# A helical minibinder against a cupin domain protein

The target was an (S)-ureidoglycine aminohydrolase cupin domain-containing protein from Pseudomonadota, possibly a single domain of it, and the binder was a 63-residue minibinder. Every structure and every verdict on binding came from prediction, not measurement.

Target sequence: MAITVIRHGITLDELDAWGSVADLGSEILEGEVKAFGKMTAGAPTDPVSAAYFGTTAGKFRMTYPFSEQATVVSGEVRLTDESTGQSTLYKAGDSWFVSKGTPVLWEVADGGFVKHYYAVA

Starting design: SRETDDELFEFAKAIVERYRRLAASVDLNDPPNRSRIEGYAFNIFAHVLFAAESNPRFLRLLQ

Co-folded model of the target and the binder:
């Protein structure tokens, strides 16, 4: 067992290339939306896992396949909960919780963003 | 947007097959490759497991 430090200010060039968000199961609406990430805890099928995740600019949809707590560690991203229509801009230091099954629209401006999250299946 | 279960299943099958081909074709001792394969696996398996809650046939894609 160990403590893993979660650092703010992590940028896309510090993460590993994970293709595009479409390769990960999202629907791209605008832009190339390249994905970057690095796991910080857990294996792919674990009930709890955590990672840095970020993208380049664009617009994409995902219905959340897990519940998630996330914090933006650099840049900013707008999330729209498509089940309610509520839209919020999250900046570095801001956090959200999202329930499994929530349909979310993601809007990422130039410069991209990085979050750290943990997910519960 | 609504799609038939068959269309969604074929889409999921295609991304799982692409993941498996990538995993077989890269050197997993290279840390960037390992990181990419882990990220793909986590995200793809999460989506398959979520779909399987409504239609268990999706579990076939994990094996």
């Amino acid at each position: 067992m160990a403590i893993t430090v979660i650092r703010h200010g992590i940028t896309l060039d510090e993460l590993d290339a994970w293709g595009s968000v479409a390769d990960l199961g999202s629907e791209i609406l605008e832009g190339e939306v390249k994905a970057f990430g690095k796991m910080t805890a857990g294996a792919p099928t674990d009930p709890v896992s955590a990672a840095y995740f970020g993208t380049t600019a664009g617009k994409f949809r995902m219905t959340y396949p897990f519940s998630e707590q996330a914090t933006v560690v650099s840049g900013e991203v707008r999330l729209t909960d498509e089940s309610t229509g509520q839209s919020t801009l999250y900046k570095a230091g801001d956090s959200w919780f999202v329930s499994k099954g929530t349909p979310v629209l993601w809007e990422v401006a130039d410069g991209g963003f990085v979050k750290h999250y943990y997910a519960v299946a | 947007s609504r799609e038939t279960d068959d269309e969604l299943f074929e889409f999921a099958k295609a991304i799982v097959e692409r993941y498996r081909r990538l995993a077989a074709s890269v050197d997993l001792n290279d840390p960037p490759n390992r990181s990419r394969i882990e990220g793909y696996a986590f995200n793809i398996f999460a989506h398959v497991l979520f779909a399987a809650e409504s239609n268990p046939r999706f579990l076939r894609l994990l094996q």

The starting design lay against the target mainly through its second helix. At one end, binder S35 hydrogen-bonded to target D16 and W18, and binder R36 and Y40 leaned on that tryptophan. Y40 also hydrogen-bonded to target D23, which formed a salt bridge with R18 from the binder's first helix.

The middle was largely hydrophobic. Binder F42 met target P44, S49, F66 and Y117, binder N43 touched target L24, and binder A46 and H47 covered the patch around target M62, P65 and F66. At the far end, binder F50 and E53 reached target K100.

## 1. A46L

Binder A46, in the second helix, sat against target P65 and F66. With leucine there, the modelled interaction got weaker than in the starting design. The mutant could not be placed reliably, so crowding by the larger side chain was only an inference.

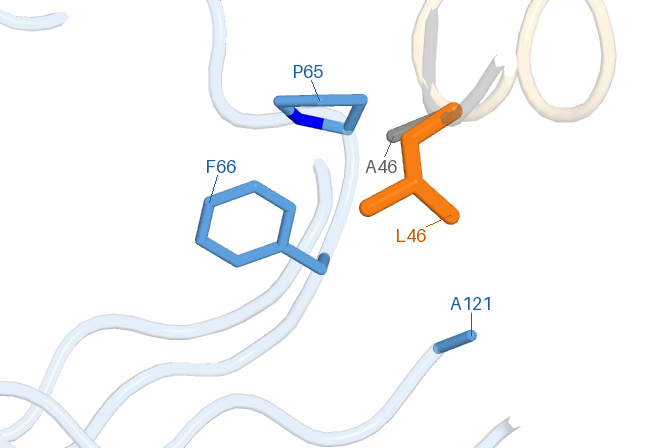
Binder A46L near target P65, F66 and A121, with the old side chain gray, the new one orange and target residues blue. Throughout, dashed lines are the polar contacts of just the one model drawn; some don't hold up in repeat predictions, and the text doesn't count them.

## 2. S35D

Aspartate replaced binder S35, the second-helix serine that hydrogen-bonded to target D16 and W18. Predicted affinity decreased. No dependable pose emerged, but aspartate would have lacked serine's donor hydroxyl and brought a negative charge close to target D16.

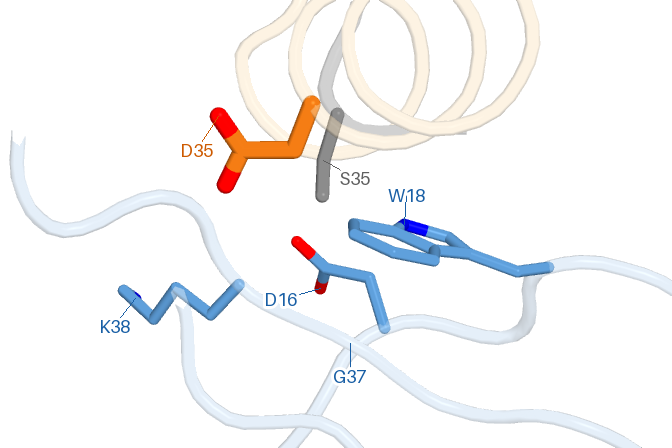
Binder S35D with target D16, W18, G37 and K38.

## 3. N43D

Binder N43, midway along the second helix and resting on target L24, became aspartate. The edit was computed to be unfavorable. The binding geometry was uncertain, but with side-chain shape nearly unchanged, the likely cost was placing a charge against a hydrophobic surface.

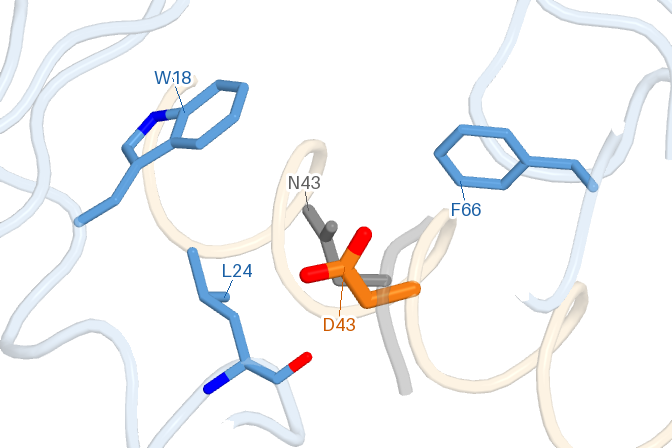
Binder N43D with target W18, L24 and F66.

## 4. A46E

This mutant put glutamate at binder A46, opposite target P65 and F66. By the model, it was less likely to bind. Its contacts could not be assigned with confidence, though both bulk and charge plausibly suited those nonpolar rings poorly.

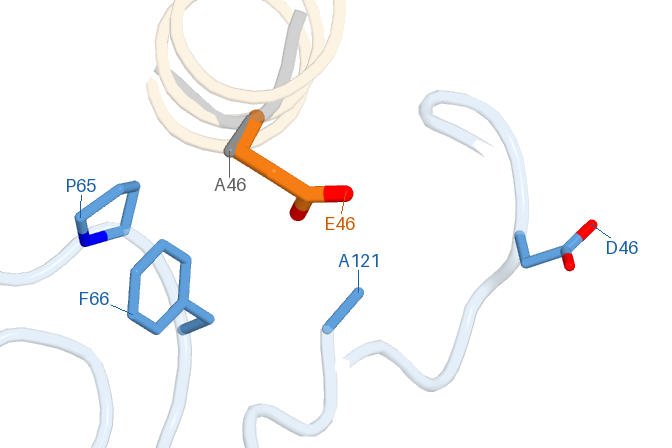
Binder A46E with target D46, P65, F66 and A121.

## 5. F50W

Binder F50, late in the second helix, lay against target T63, P65, K100 and G101. Exchanging it for tryptophan was predicted to be deleterious. The model settled on no clear arrangement, and the larger indole may have overfilled a site that accommodated a phenyl ring.

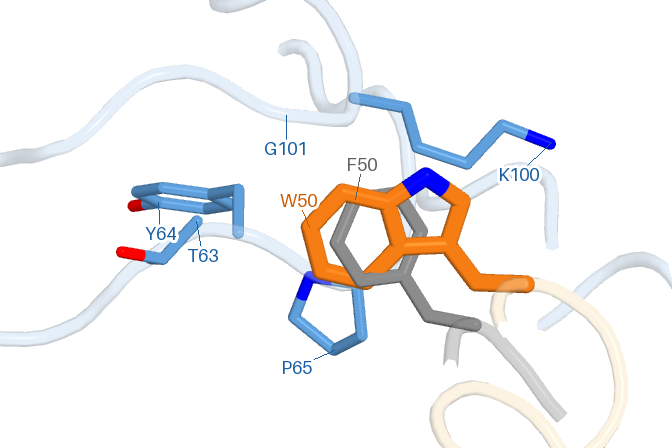
Binder F50W with target T63, Y64, P65, K100 and G101.

## 6. E53F

Phenylalanine replaced binder E53, which formed a salt bridge from the end of the second helix to target K100. The modelled interaction weakened, and the starting design remained the best design so far. There was no trustworthy pose, but losing the charge pair was a reasonable explanation.

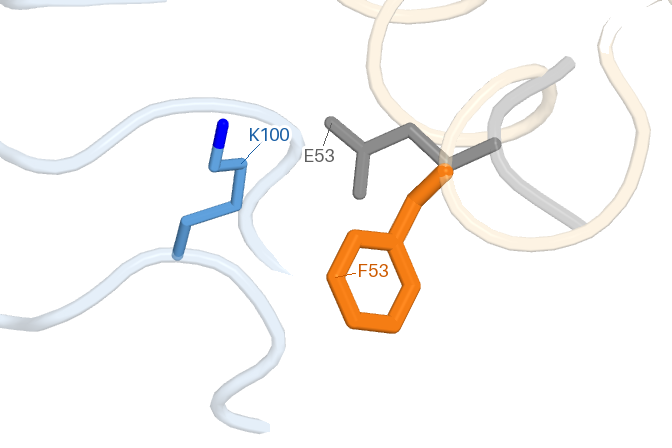
Binder E53F with target K100.

## 7. A12Y

Binder A12, in the first helix, had no steady contact with the target and was changed to tyrosine. Predicted affinity increased greatly, and the edit was carried forward.

Y12 itself only grazed target G25. Elsewhere, binder R2 gained packing and a salt bridge with target E27, binder F11 came onto target G25, and binder F45 lost its contact with target T45. The tyrosine's own contact hardly explained so large an effect. It may have acted indirectly, by changing how the helices sat together and met the target.

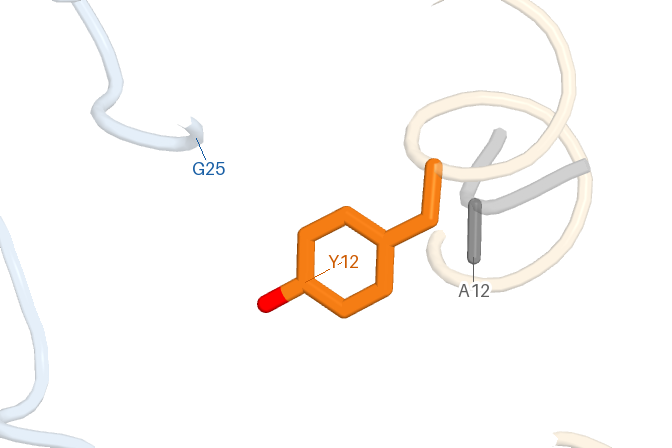
Binder A12Y with target G25.

## 8. R36L

Binder R36, early in the second helix, leaned on target W18. Substituting leucine was computed to be favorable, and the mutant carrying A12Y and R36L became the best design so far. L36 lay against the same tryptophan, probably offering the indole a nonpolar surface without arginine's charge and flexibility.

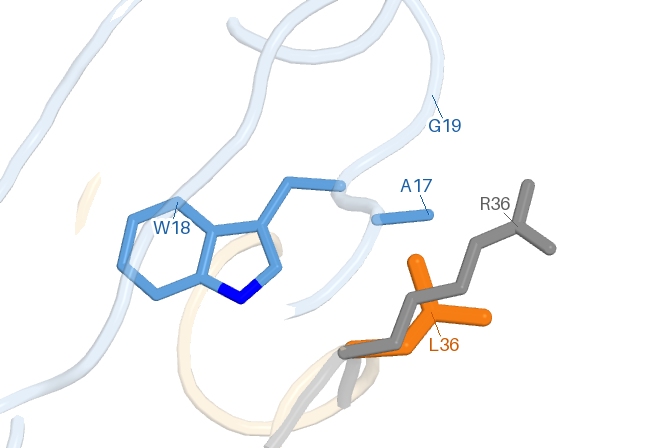
Binder R36L with target A17, W18 and G19.

## 9. A46L

With Y12 and L36 in place, leucine was tried again at binder A46, which still touched target P65 and F66. The modelled interaction was weaker than in the best design so far. This time the pose was interpretable, and L46 contacted those same residues. The extra bulk found no new partner and may have held the helix slightly off the surface.

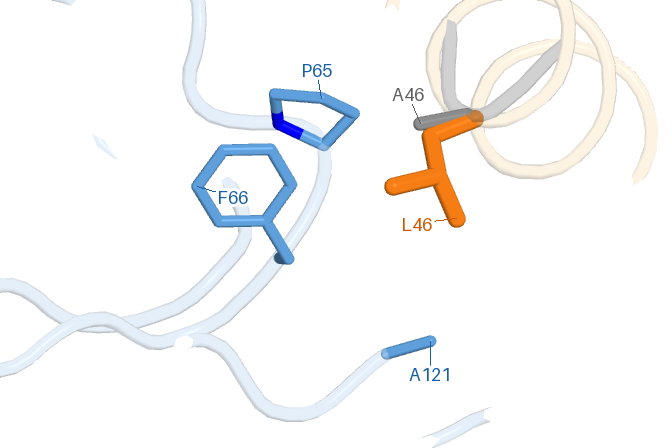
Binder A46L with target P65, F66 and A121.

## 10. R18V

Valine replaced binder R18, the first-helix salt-bridge partner of target D23. Predicted affinity fell sharply. The bridge was gone, V18 touched target V48 instead, and binder E38 lost a contact with target P44. Those changes suggested that the charge pair had helped set the orientation of the whole binder.

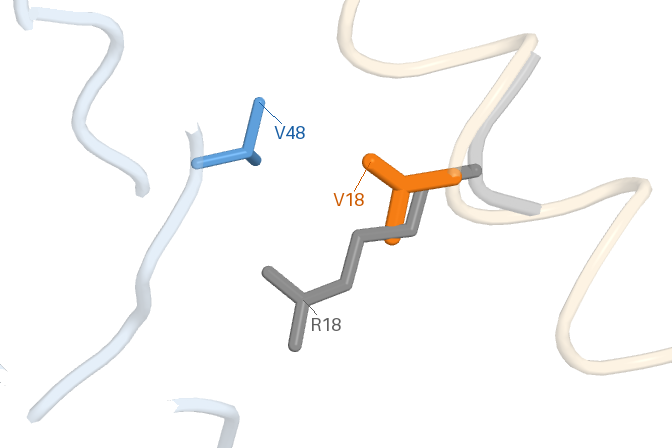
Binder R18V with target V48, the old binder superimposed on the new pose.

## 11. S35Y

Binder S35, hydrogen-bonded to target D16 and W18, was changed to tyrosine. The model made this mutant far less likely to bind. Y35 merely brushed target W18, the serine's hydrogen bonds disappeared, and binder Y40 lost its bond to target D23. Tyrosine presumably carried its hydroxyl too far from the backbone to stand in for serine.

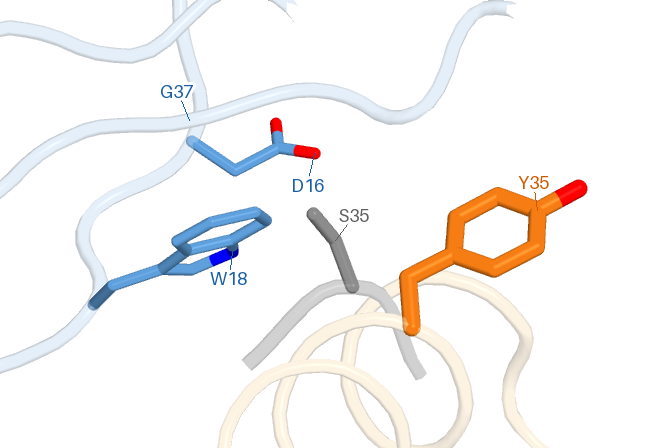
Binder S35Y with target D16, W18 and G37.

## 12. I15N

In the best design so far, binder I15 rested on target D23 from the first helix. Changing it to asparagine was predicted to be neutral, and the edit was not kept. N15 hydrogen-bonded to the backbone of target A22, and binder I44 picked up contact with target L24. These gains may simply have balanced the lost isoleucine packing.

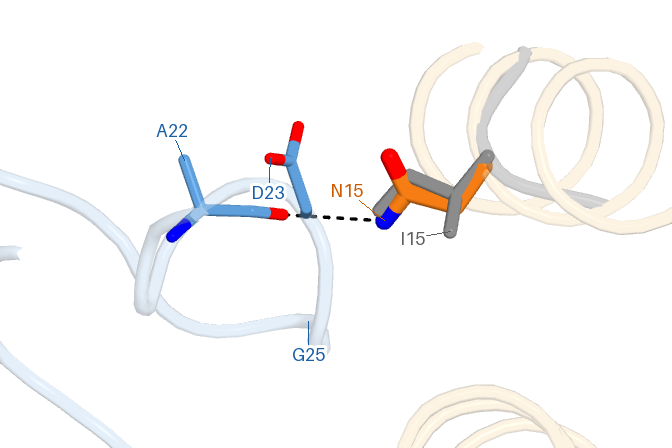
Binder I15N with target A22, D23 and G25.

## 13. Y40Q

Glutamine replaced binder Y40, a second-helix residue that hydrogen-bonded to target D23 and lay against both it and target L24. The modelled interaction got stronger, so Y40Q joined A12Y and R36L.

Q40 kept the contact with target L24 and hydrogen-bonded to the backbone of target W18, while binder F42 lost touch with target Y117. A well-placed bond from the amide to the relatively fixed main chain apparently outweighed the contacts given up.

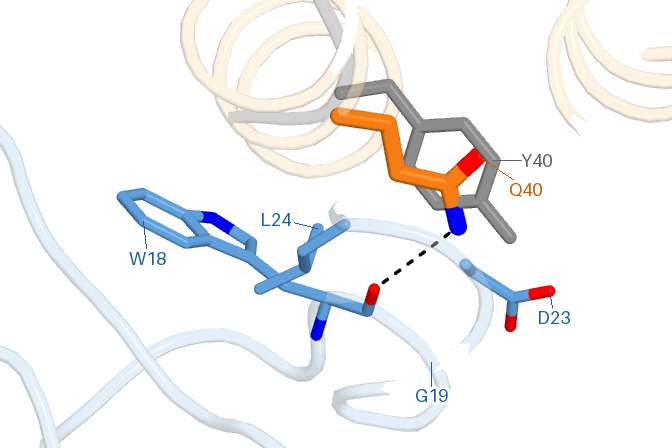
Binder Y40Q with target W18, G19, D23 and L24.

## 14. E38A

Binder E38, in the second helix, lay against the target loop residue P44 and was trimmed to alanine. Predicted affinity was essentially unchanged, and glutamate stayed. A38 scarcely reached the proline, which suggested that this contact contributed little.

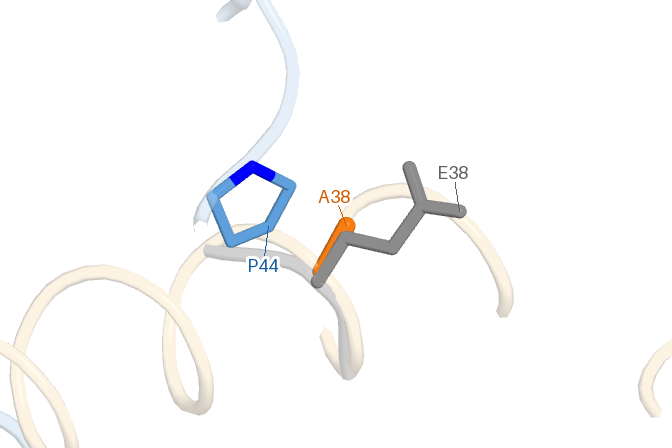
Binder E38A with target P44.

## 15. I15R

Arginine took the place of binder I15, which touched target D23. The edit was predicted to be deleterious. R15 made only glancing contact with target A22 and D23 and formed no salt bridge. With binder R18 already engaging that aspartate, another arginine may have added repulsion while giving up packing.

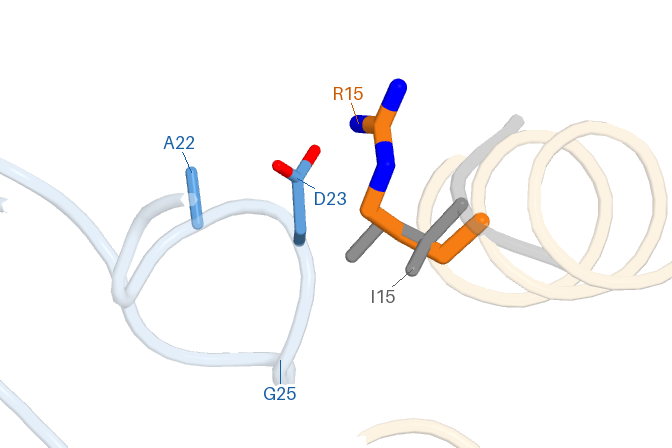
Binder I15R with target A22, D23 and G25.

## 16. E38F

This mutant exchanged binder E38, beside target P44, for phenylalanine. By the model, it was about as likely to bind as the best design so far, and it was set aside. F38 rested on the proline, but the ring found no further partner, perhaps explaining why it added nothing.

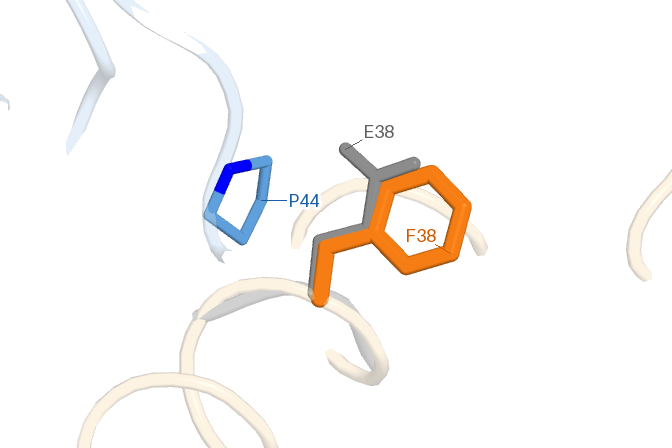
Binder E38F with target P44.

## 17. E38D

Binder E38, still against target P44, was shortened to aspartate. The edit was computed to be neutral and was not carried forward. D38 maintained the proline contact, consistent with a peripheral position that tolerated small, aromatic and acidic side chains alike.

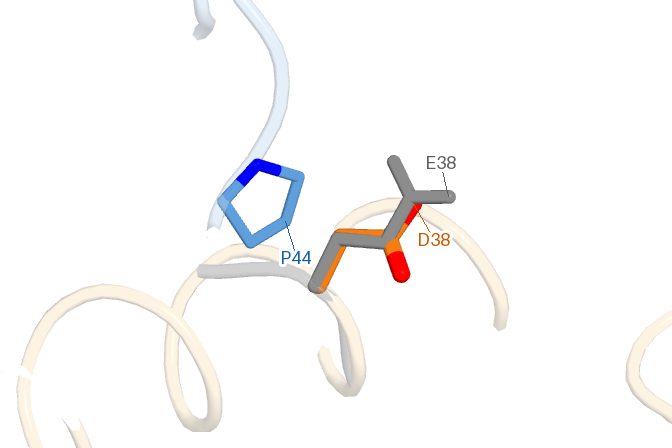
Binder E38D with target P44.

## The final design

The highest-ranked variant carried A12Y, R36L and Y40Q. Its modelled interaction was far stronger than that of the starting design, and its interface was predicted with confidence.

Final sequence: SRETDDELFEFYKAIVERYRRLAASVDLNDPPNRSLIEGQAFNIFAHVLFAAESNPRFLRLLQ

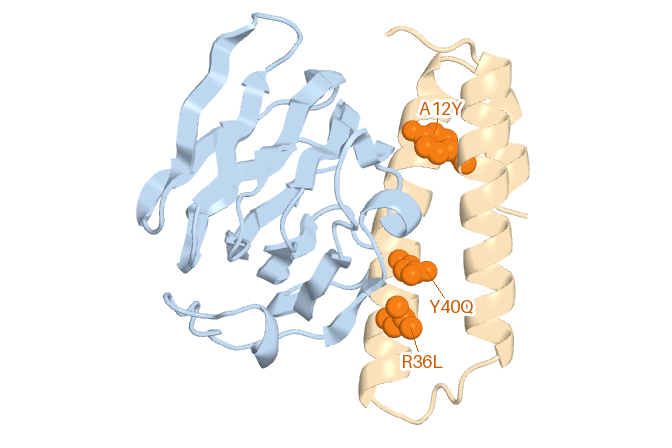
The whole final complex, with the target pale blue, the binder pale orange and the side chains changed by A12Y, R36L and Y40Q as orange spheres.

## What this target wanted from a binder

The predictions favored a helix laid across the target's hydrophobic surface, with polar anchors toward each end. Near target D16 and W18, they preferred a small hydrogen-bonding serine at binder position 35, a nonpolar leucine at 36 and a glutamine at 40 that could reach the target backbone. They also favored keeping the salt bridges from binder R18 to target D23 and from binder E53 to target K100.

Between those anchors, the model preferred a small alanine at binder position 46 against target P65 and F66, an uncharged asparagine at binder position 43 against target L24, and phenylalanine over tryptophan at binder position 50. Binder F42 and H47 also sat in the interface, but were never varied.

On the binder's first helix, tyrosine at 12 was strongly favored over alanine, probably for an indirect reason, since it made no firm target contact in the final complex. Binder position 15 accepted isoleucine or asparagine, and position 38 on the second helix accepted everything tried.

By these predictions, the binder edits most worth avoiding were a bulky ring at 35 and loss of the arginine at 18. Also disfavored were acids at 35, 43 or 46, extra bulk at 46 or 50, arginine at 15, and an aromatic ring in place of the acid at 53.